Nanobody substitutions at the interface with NapD

The target is the chaperone NapD from Pseudomonadota.

Target sequence: MNIASLVVRAKPEDFAVVHDFLKQVPGVEVQGESLETGRIVVTVEDGEGWSVTDSILKVNLGPRVQGVTLAYEYTDEGLENLEA

Starting nanobody, numbered sequentially along the chain: EVQLLESGGGLVQPGGSLRLSCAASGFTFSNFNMSWVRQAPGKGPEWVSGIKAKSGRTYYADSVKGRFTISRDNSKNTLYLQMNSLRAEDTAVYYCAKLGLDRGGNIRLYRGQGTLVTVSS

A model of the two together, with the target as the first chain:
């Protein structure tokens, strides 16, 4: 089982678009947000038919997403594959 | 340096097939999950398919399930995408992709220059 915590950055005026997109990404749940700082905290978890790494990629490609920071991870499948 | 080089694109009629290849270097290919991402003209990038390094499990966007097959050959450091029953909406530049992290923990997407697939009568 793999899980990651991400900080998604976006302009406050784009939060509605970003939220609508995040709801469509498998395994993603919004955990909190700050309009003041332009940050949305999400968790991403493996499931039937999707993987954490594929869902992180989808979040990173999201409309109006300015950037994605990996805040925390736990994995038995090597999210170490995310090393540069 | 991570290097990814896509090939195999071209012009094909609807219903046709193409096989894309991606030559990888600059990292231990067998350790990394790999993906295909495409970008149609005037549109944002779209995840197409992924393959896990350890389990070999494959995953597909709903728009391509049953038509596309991702595979890899770790002995050749090569990722593949077999595309069958191609449709006009599959027209896009296709990128081989790998996720990474920069020094600040930010997600970085590594991809090549892409290979153009045009599906047209």
């Amino acid at each position: 089982m793999n899980i990651a915590s991400l900080v998604v950055r976006a302009k406050p005026e784009d939060f509605a678009v970003v939220h609508d997109f995040l709801k469509q990404v498998p395994g993603v749940e919004v955990q909190g947000e700050s309009l003041e700082t332009g940050r949305i905290v999400v968790t991403v978890e493996d499931g039937e038919g999707w993987s954490v790494t594929d869902s992180i990629l989808k979040v990173n490609l999201g409309p109006r997403v300015q950037g994605v920071t990996l805040a925390y991870e736990y994995t038995d499948e090597g999210l170490e594959n995310l090393e540069a | 340096e991570v290097q990814l080089l896509e090939s195999g694109g071209g012009l094909v009629q609807p219903g046709g097939s193409l096989r894309l290849s991606c030559a990888a270097s600059g990292f231990t290919f067998s350790n990394f999950n790999m993906s295909w991402v495409r970008q149609a003209p005037g549109k944002g990038p779209e995840w197409v398919s992924g393959i896990k390094a350890k389990s070999g499990r494959t995953y597909y966007a709903d728009s391509v399930k049953g038509r596309f097959t991702i595979s890899r050959d770790n002995s050749k450091n090569t990722l593949y995408l077999q595309m069958n029953s191609l449709r006009a909406e599959d027209t896009a530049v296709y990128y081989c992709a790998k996720l990474g992290l920069d020094r600040g923990g930010n997600i970085r997407l590594y991809r090549g220059q892409g290979t153009l697939v045009t599906v047209s009568s």

Every structure and outcome here comes from computation, and none is measured in an assay.

What does L99I+L101T, a pair of substitutions in CDR3, do to the starting design?

Prediction: The pair is expected to help, and this mutant becomes the current lead. Ile99 rests against the target's helical Thr53, Ile56 and Leu57, as leucine does. Thr101 still touches target Leu70 but trades packing against Leu82 for a backbone hydrogen bond with it. Both new residues are beta-branched and may steady the loop, though neither can be credited alone.

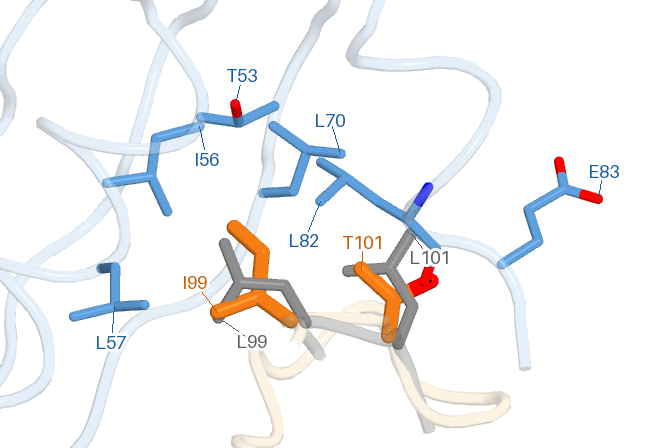
L99I+L101T beside target Thr53, Ile56, Leu57, Leu70 and Leu82, with old side chains gray, new ones orange and target residues blue. Only one of the repeated predictions is pictured each time, with dashes for its possible hydrogen bonds; the text follows the consensus of the predictions, so the two can differ.

How does N106V, also in CDR3, compare with the current lead?

Prediction: Predicted affinity is about the same, so Asn106 stays. Asparagine hydrogen bonds to target Thr69, while valine only grazes Val68 and Thr69. That bond apparently contributes little.

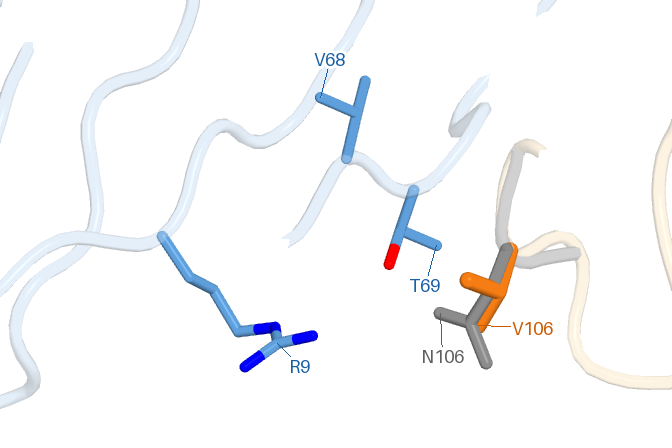
N106V near target Arg9, Val68 and Thr69.

What happens when I99F puts an aromatic ring in CDR3?

Prediction: The mutant is predicted to bind far worse and is set aside. Ile99 fits against target Thr53, Ile56 and Leu57, whereas the phenylalanine version cannot be placed reliably on NapD. The ring may be too bulky for this face of the helix.

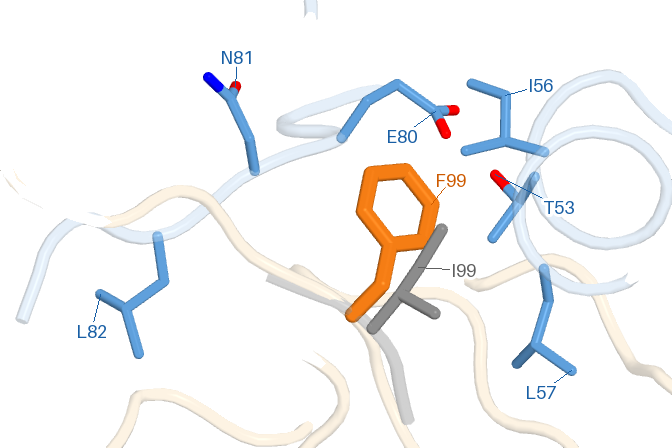
I99F with target Thr53, Ile56, Leu57 and Leu82.

And I107P, further along CDR3?

Prediction: This is expected to hurt badly, and the current lead stands. Ile107 packs against target Ile56, Asn60 and Val68 and shares a backbone hydrogen bond with Val68. The mutant has no dependable modelled arrangement, but proline lacks a backbone NH and restricts the chain, so it could disrupt both bond and packing.

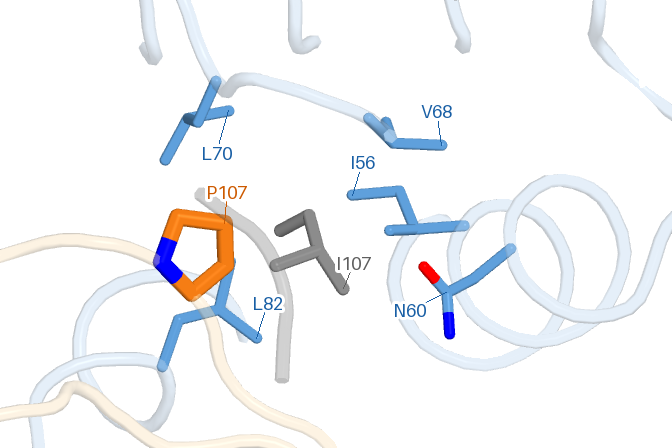
I107P laid onto the earlier design's pose, near target Ile56, Asn60 and Val68.

How does the CDR3 pair T101L+I107A fare?

Prediction: It is a far poorer predicted binder and is dropped. Its position on the target is uncertain, so new contacts cannot be read. Leu101 is tolerated in the starting design, which points suspicion at Ala107, probably too short to cover target Ile56 and Val68.

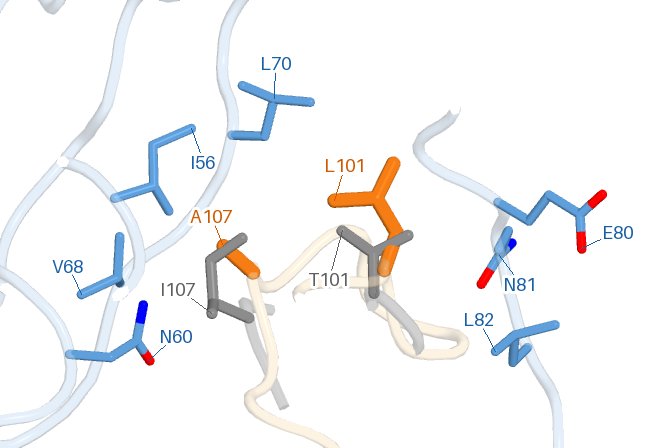
T101L+I107A among target Ile56, Asn60, Val68, Leu70 and Leu82.

What comes of Y59V+I107P, spanning CDR2 and CDR3?

Prediction: Predicted affinity is much lower, and neither substitution is kept. Tyr59 lies along target Gly49, Trp50 and Ser51 in the current lead, while the mutant yields no trustworthy complex. Since I107P is very damaging alone, the effect of valine remains unknown.

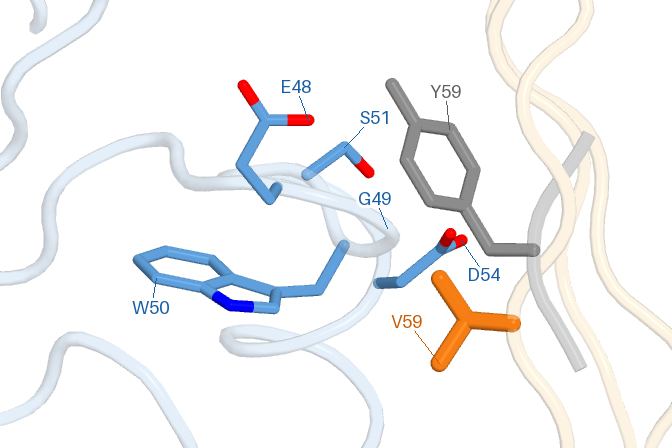
Y59V beside target Gly49, Trp50 and Ser51.

What does I107Y do in CDR3?

Prediction: The mutant is predicted to bind far worse, so isoleucine remains. Tyr107 keeps the backbone bond to target Val68 and reaches Leu6, Thr69 and Leu70, but leaves Asn60. Binder Ile99 loses target Thr53, while binder Lys54 gains a salt bridge to target Asp76. Despite its wider reach, the ring may disturb the fit that isoleucine allows.

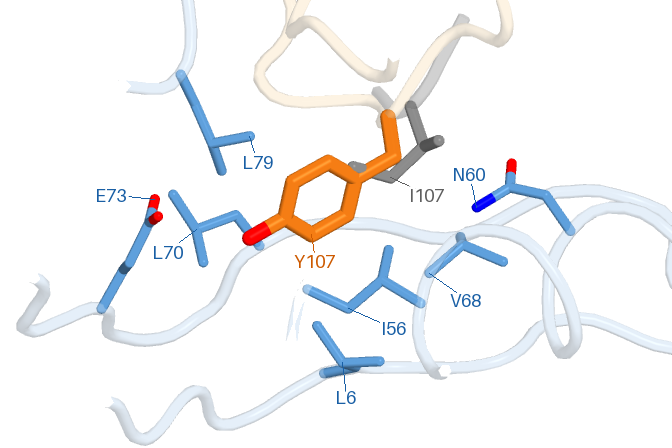
I107Y with target Leu6, Ile56, Asn60, Val68 and Leu70.

How about Y59W+T101D, in CDR2 and CDR3?

Prediction: The combination is expected to hurt severely and is discarded. In the current lead, Tyr59 covers target Gly49 to Ser51 and Thr101 touches target Leu70, but the mutant has no credible placement. A larger ring or a charge beside leucine could each be responsible.

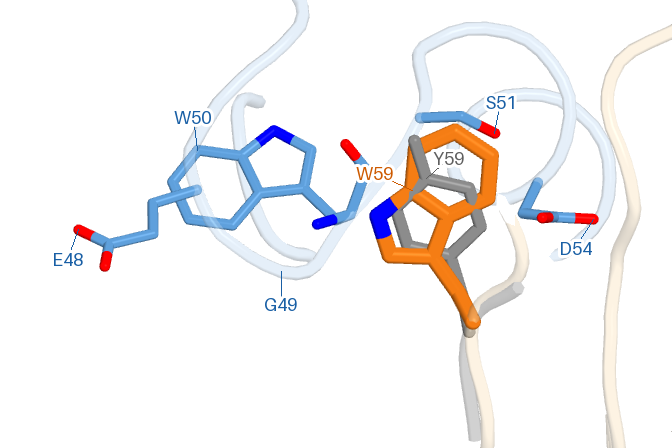
Y59W near target Gly49, Trp50, Ser51 and Asp54.

What follows from G100M+I107N in CDR3?

Prediction: Predicted affinity is far lower, leaving the current lead in place. Binder Gly100 has no consistent target contact, and the mutant's contacts are uncertain. Polar asparagine may suit target Ile56 and Val68 poorly, or methionine may hinder a loop shape that glycine permits.

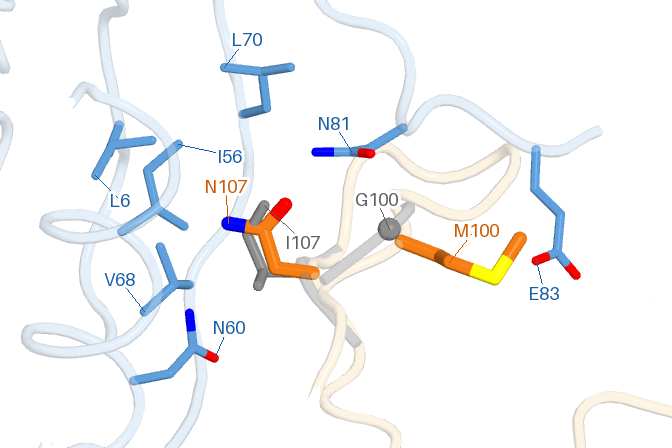
G100M+I107N with target Ile56, Asn60, Val68, Asn81 and Glu83.

What is the effect of N33E in CDR1?

Prediction: The mutant is a better predicted binder and becomes the current lead. Asn33 hydrogen bonds to target Thr53, whereas the longer Glu33 packs against Thr53 and bonds to Ser51. That reach seems to outweigh nearby negative charges on target Asp54 and Glu77. It also comes with losses, as binder Ser35, Lys52 and Arg57 give up interactions with target Asp54, Ser51 and Glu48, respectively.

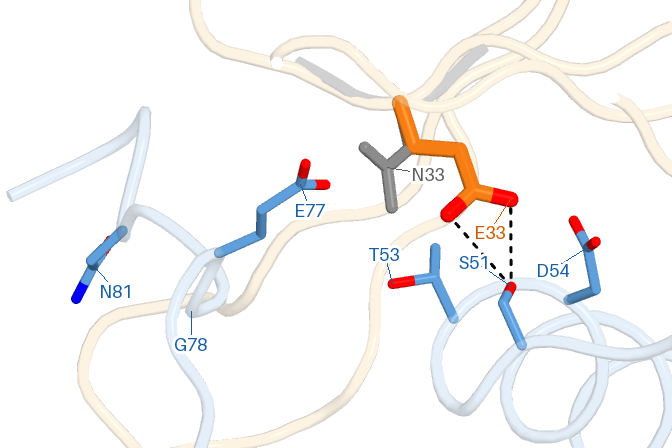
N33E beside target Ser51, Thr53, Asp54 and Glu77.

And F32V, next door in CDR1?

Prediction: Predicted affinity is higher, and the substitution joins the current lead. Phe32 leans on target Glu80, while Val32 only brushes Glu80 and Asn81. Binder Asn31 and Lys54 gain hydrogen bonds through their backbones to target Asn81 and Glu80, and binder Ile99 now reaches target Leu82. Removing the ring may let the target's C-terminal stretch settle closer.

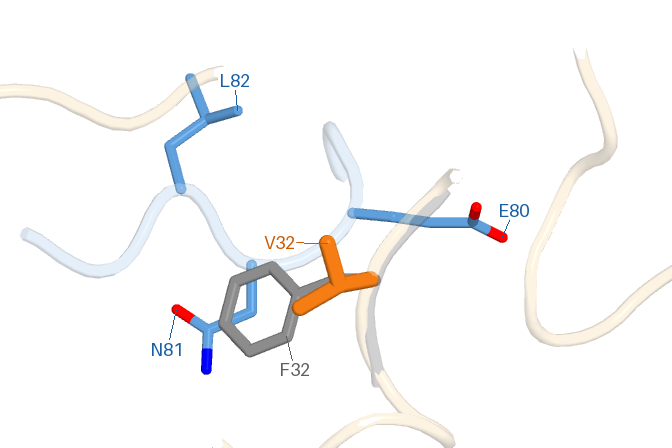
F32V near target Glu80, Asn81 and Leu82.

What happens when T101K brings a positive charge into CDR3?

Prediction: Expected binding is essentially unchanged, and threonine stays. Lys101 retains contact with target Leu70 and the backbone bond with Leu82, exchanging threonine's additional hydrogen bond to Leu82 for packing. The position seems to accept quite different side chains.

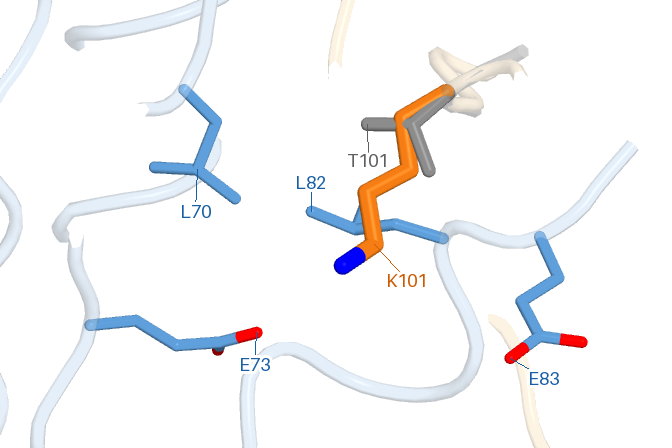
T101K with target Leu70, Glu73, Leu82 and Glu83.

How does E33Y+L109G, in CDR1 and CDR3, turn out?

Prediction: It is predicted to bind much worse and is not carried forward. No reliable complex emerges. Tyrosine may fail to reproduce Glu33's hydrogen bonds to target Ser51 and Thr53, and glycine removes the side chain that meets target Leu57. Either could explain the decline.

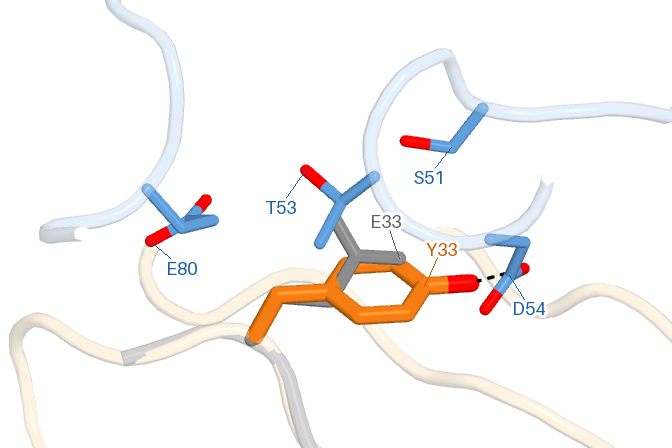
E33Y beside target Ser51, Thr53, Asp54 and Glu80.

What about R57Y+Y110I, in CDR2 and CDR3?

Prediction: This mutant is a poorer predicted binder, so the current lead holds. Arg57's salt bridge with target Glu48 disappears, and Tyr57 finds no lasting partner. Binder residue 110 moves from target Ala84 to Leu82. The nanobody also shifts, gaining interactions with target Asp46 and Asp54 while losing some with Glu80 and Asn81, so the missing bridge is only one possible cause.

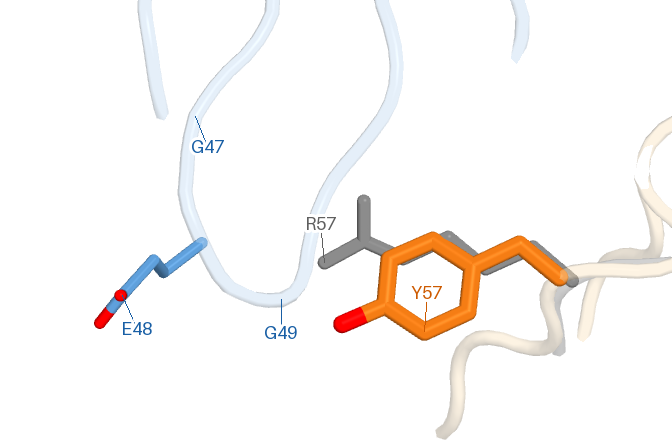
R57Y near target Gly47, Glu48 and Gly49.

What does F27N do in CDR1?

Prediction: Predicted affinity stays roughly level, and the substitution is not adopted. Neither residue engages the target steadily, which may explain the tolerance, although binder Asn31, Lys52 and Lys54 lose interactions around target Glu80 and Asn81.

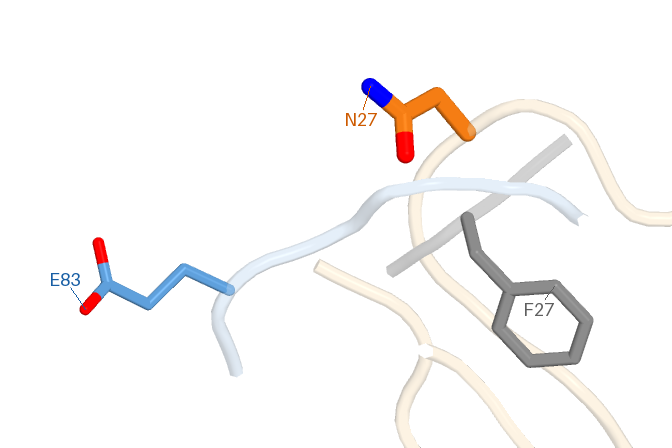
F27N with target Glu83.

How does E33N+T101L, restoring starting residues in CDR1 and CDR3, compare?

Prediction: The pair is expected to hurt and is left behind. Asn33 holds target Thr53 but loses the bond to Ser51. Leu101 packs against target Leu70 and Leu82 and keeps the backbone bond, without threonine's additional one. Several contacts with target Glu80 and Asn81 give way to others with Asp46, Asp54 and Glu77. The result fits the earlier benefit of Glu33 but does not isolate position 101.

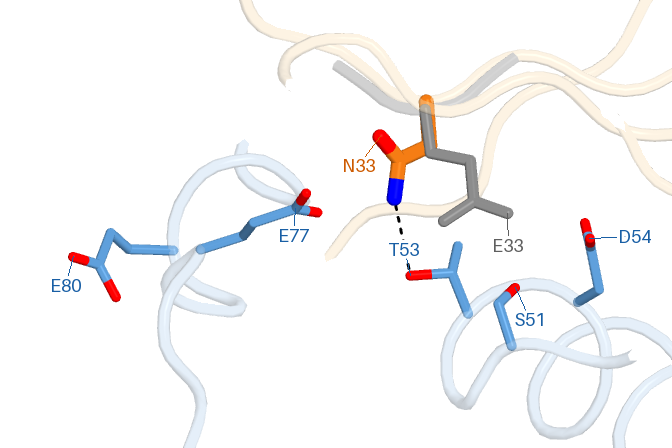
E33N beside target Ser51, Thr53, Asp54 and Glu80.

And E33N+I99L, another reversal in the same loops?

Prediction: Predicted affinity is lower, and the current lead is retained. Asn33 again bonds to target Thr53 without reaching Ser51. Leu99 keeps target Ile56, Leu57 and Leu82 but loses Thr53, and contacts with target Glu80 and Asn81 slip elsewhere. Losing glutamate could be enough, so leucine's share is unclear.

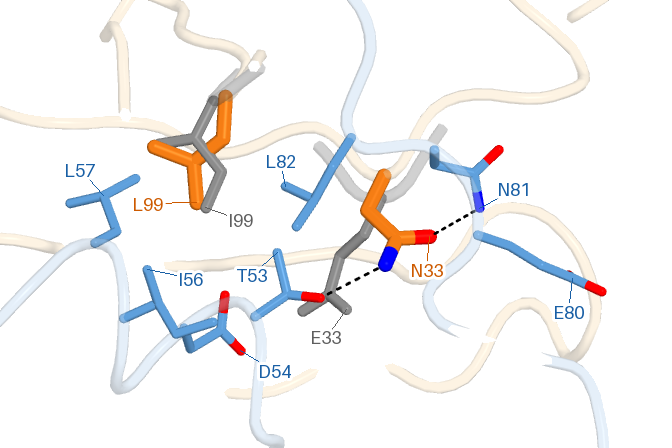
E33N+I99L among target Thr53, Asp54, Ile56, Leu57 and Leu82.

What results from T28S+G50P, in CDR1 and CDR2?

Prediction: The mutant is predicted to bind far worse and is set aside. Thr28 has no steady partner, while Ser28 makes a backbone hydrogen bond to target Glu80. Gly50 scarcely meets target Asp54, whereas Pro50 presses on Ser51 and Asp54. The nanobody shifts, losing its backbone bond with target Asn81, and binder Trp47 replaces Pro45 against target Leu61. Proline may crowd the helix or strain the binder's backbone, though it is not tested alone.

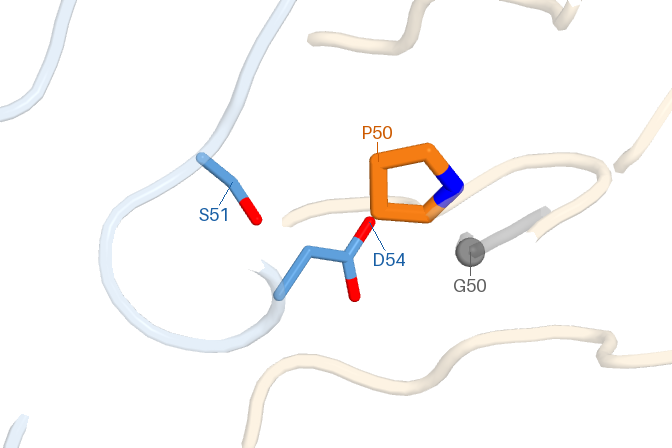
G50P near target Ser51 and Asp54.

The best design overall carries F32V+N33E+L99I+L101T. It is predicted to bind far better than the start, with moderate confidence in the modelled interface.

Final sequence: EVQLLESGGGLVQPGGSLRLSCAASGFTFSNVEMSWVRQAPGKGPEWVSGIKAKSGRTYYADSVKGRFTISRDNSKNTLYLQMNSLRAEDTAVYYCAKIGTDRGGNIRLYRGQGTLVTVSS

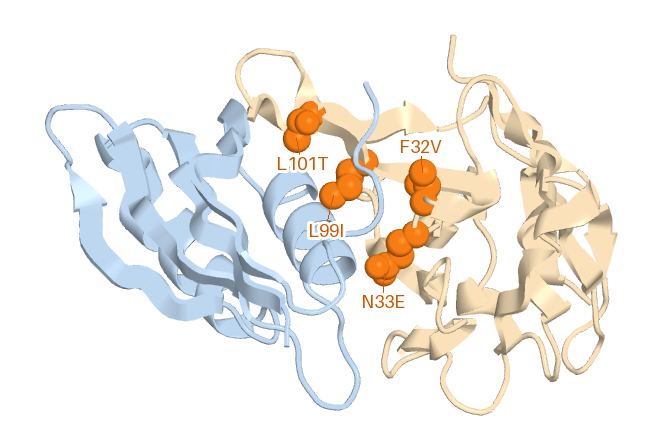
The whole final complex, with the target pale blue, the binder pale orange and side chains that differ from the start as orange spheres.

What does NapD want from a binder?

The predictions favor medium-sized aliphatic side chains against the target's helix and adjoining strand. Binder Ile99 covers target Thr53, Ile56 and Leu57, and binder Ile107 fits against target Ile56, Asn60 and Val68. The binder's Leu109 and framework Val37, Pro45 and Trp47 extend the helix contact, though none is tested alone. Backbone hydrogen bonds tie CDR3 to target Val68, Leu70 and Leu82, with threonine or lysine acceptable at binder position 101 and asparagine or valine at 106.

In CDR1, the predictions favor Glu33, long enough to bond with target Ser51 and Thr53, and a compact Val32 beside target Glu80 and Asn81. They argue against phenylalanine at binder position 99 and proline or tyrosine at 107. Paired substitutions give weaker grounds for avoiding alanine or asparagine at 107, and for keeping the binder's Gly50, Arg57, Tyr59, Gly100 and Leu109.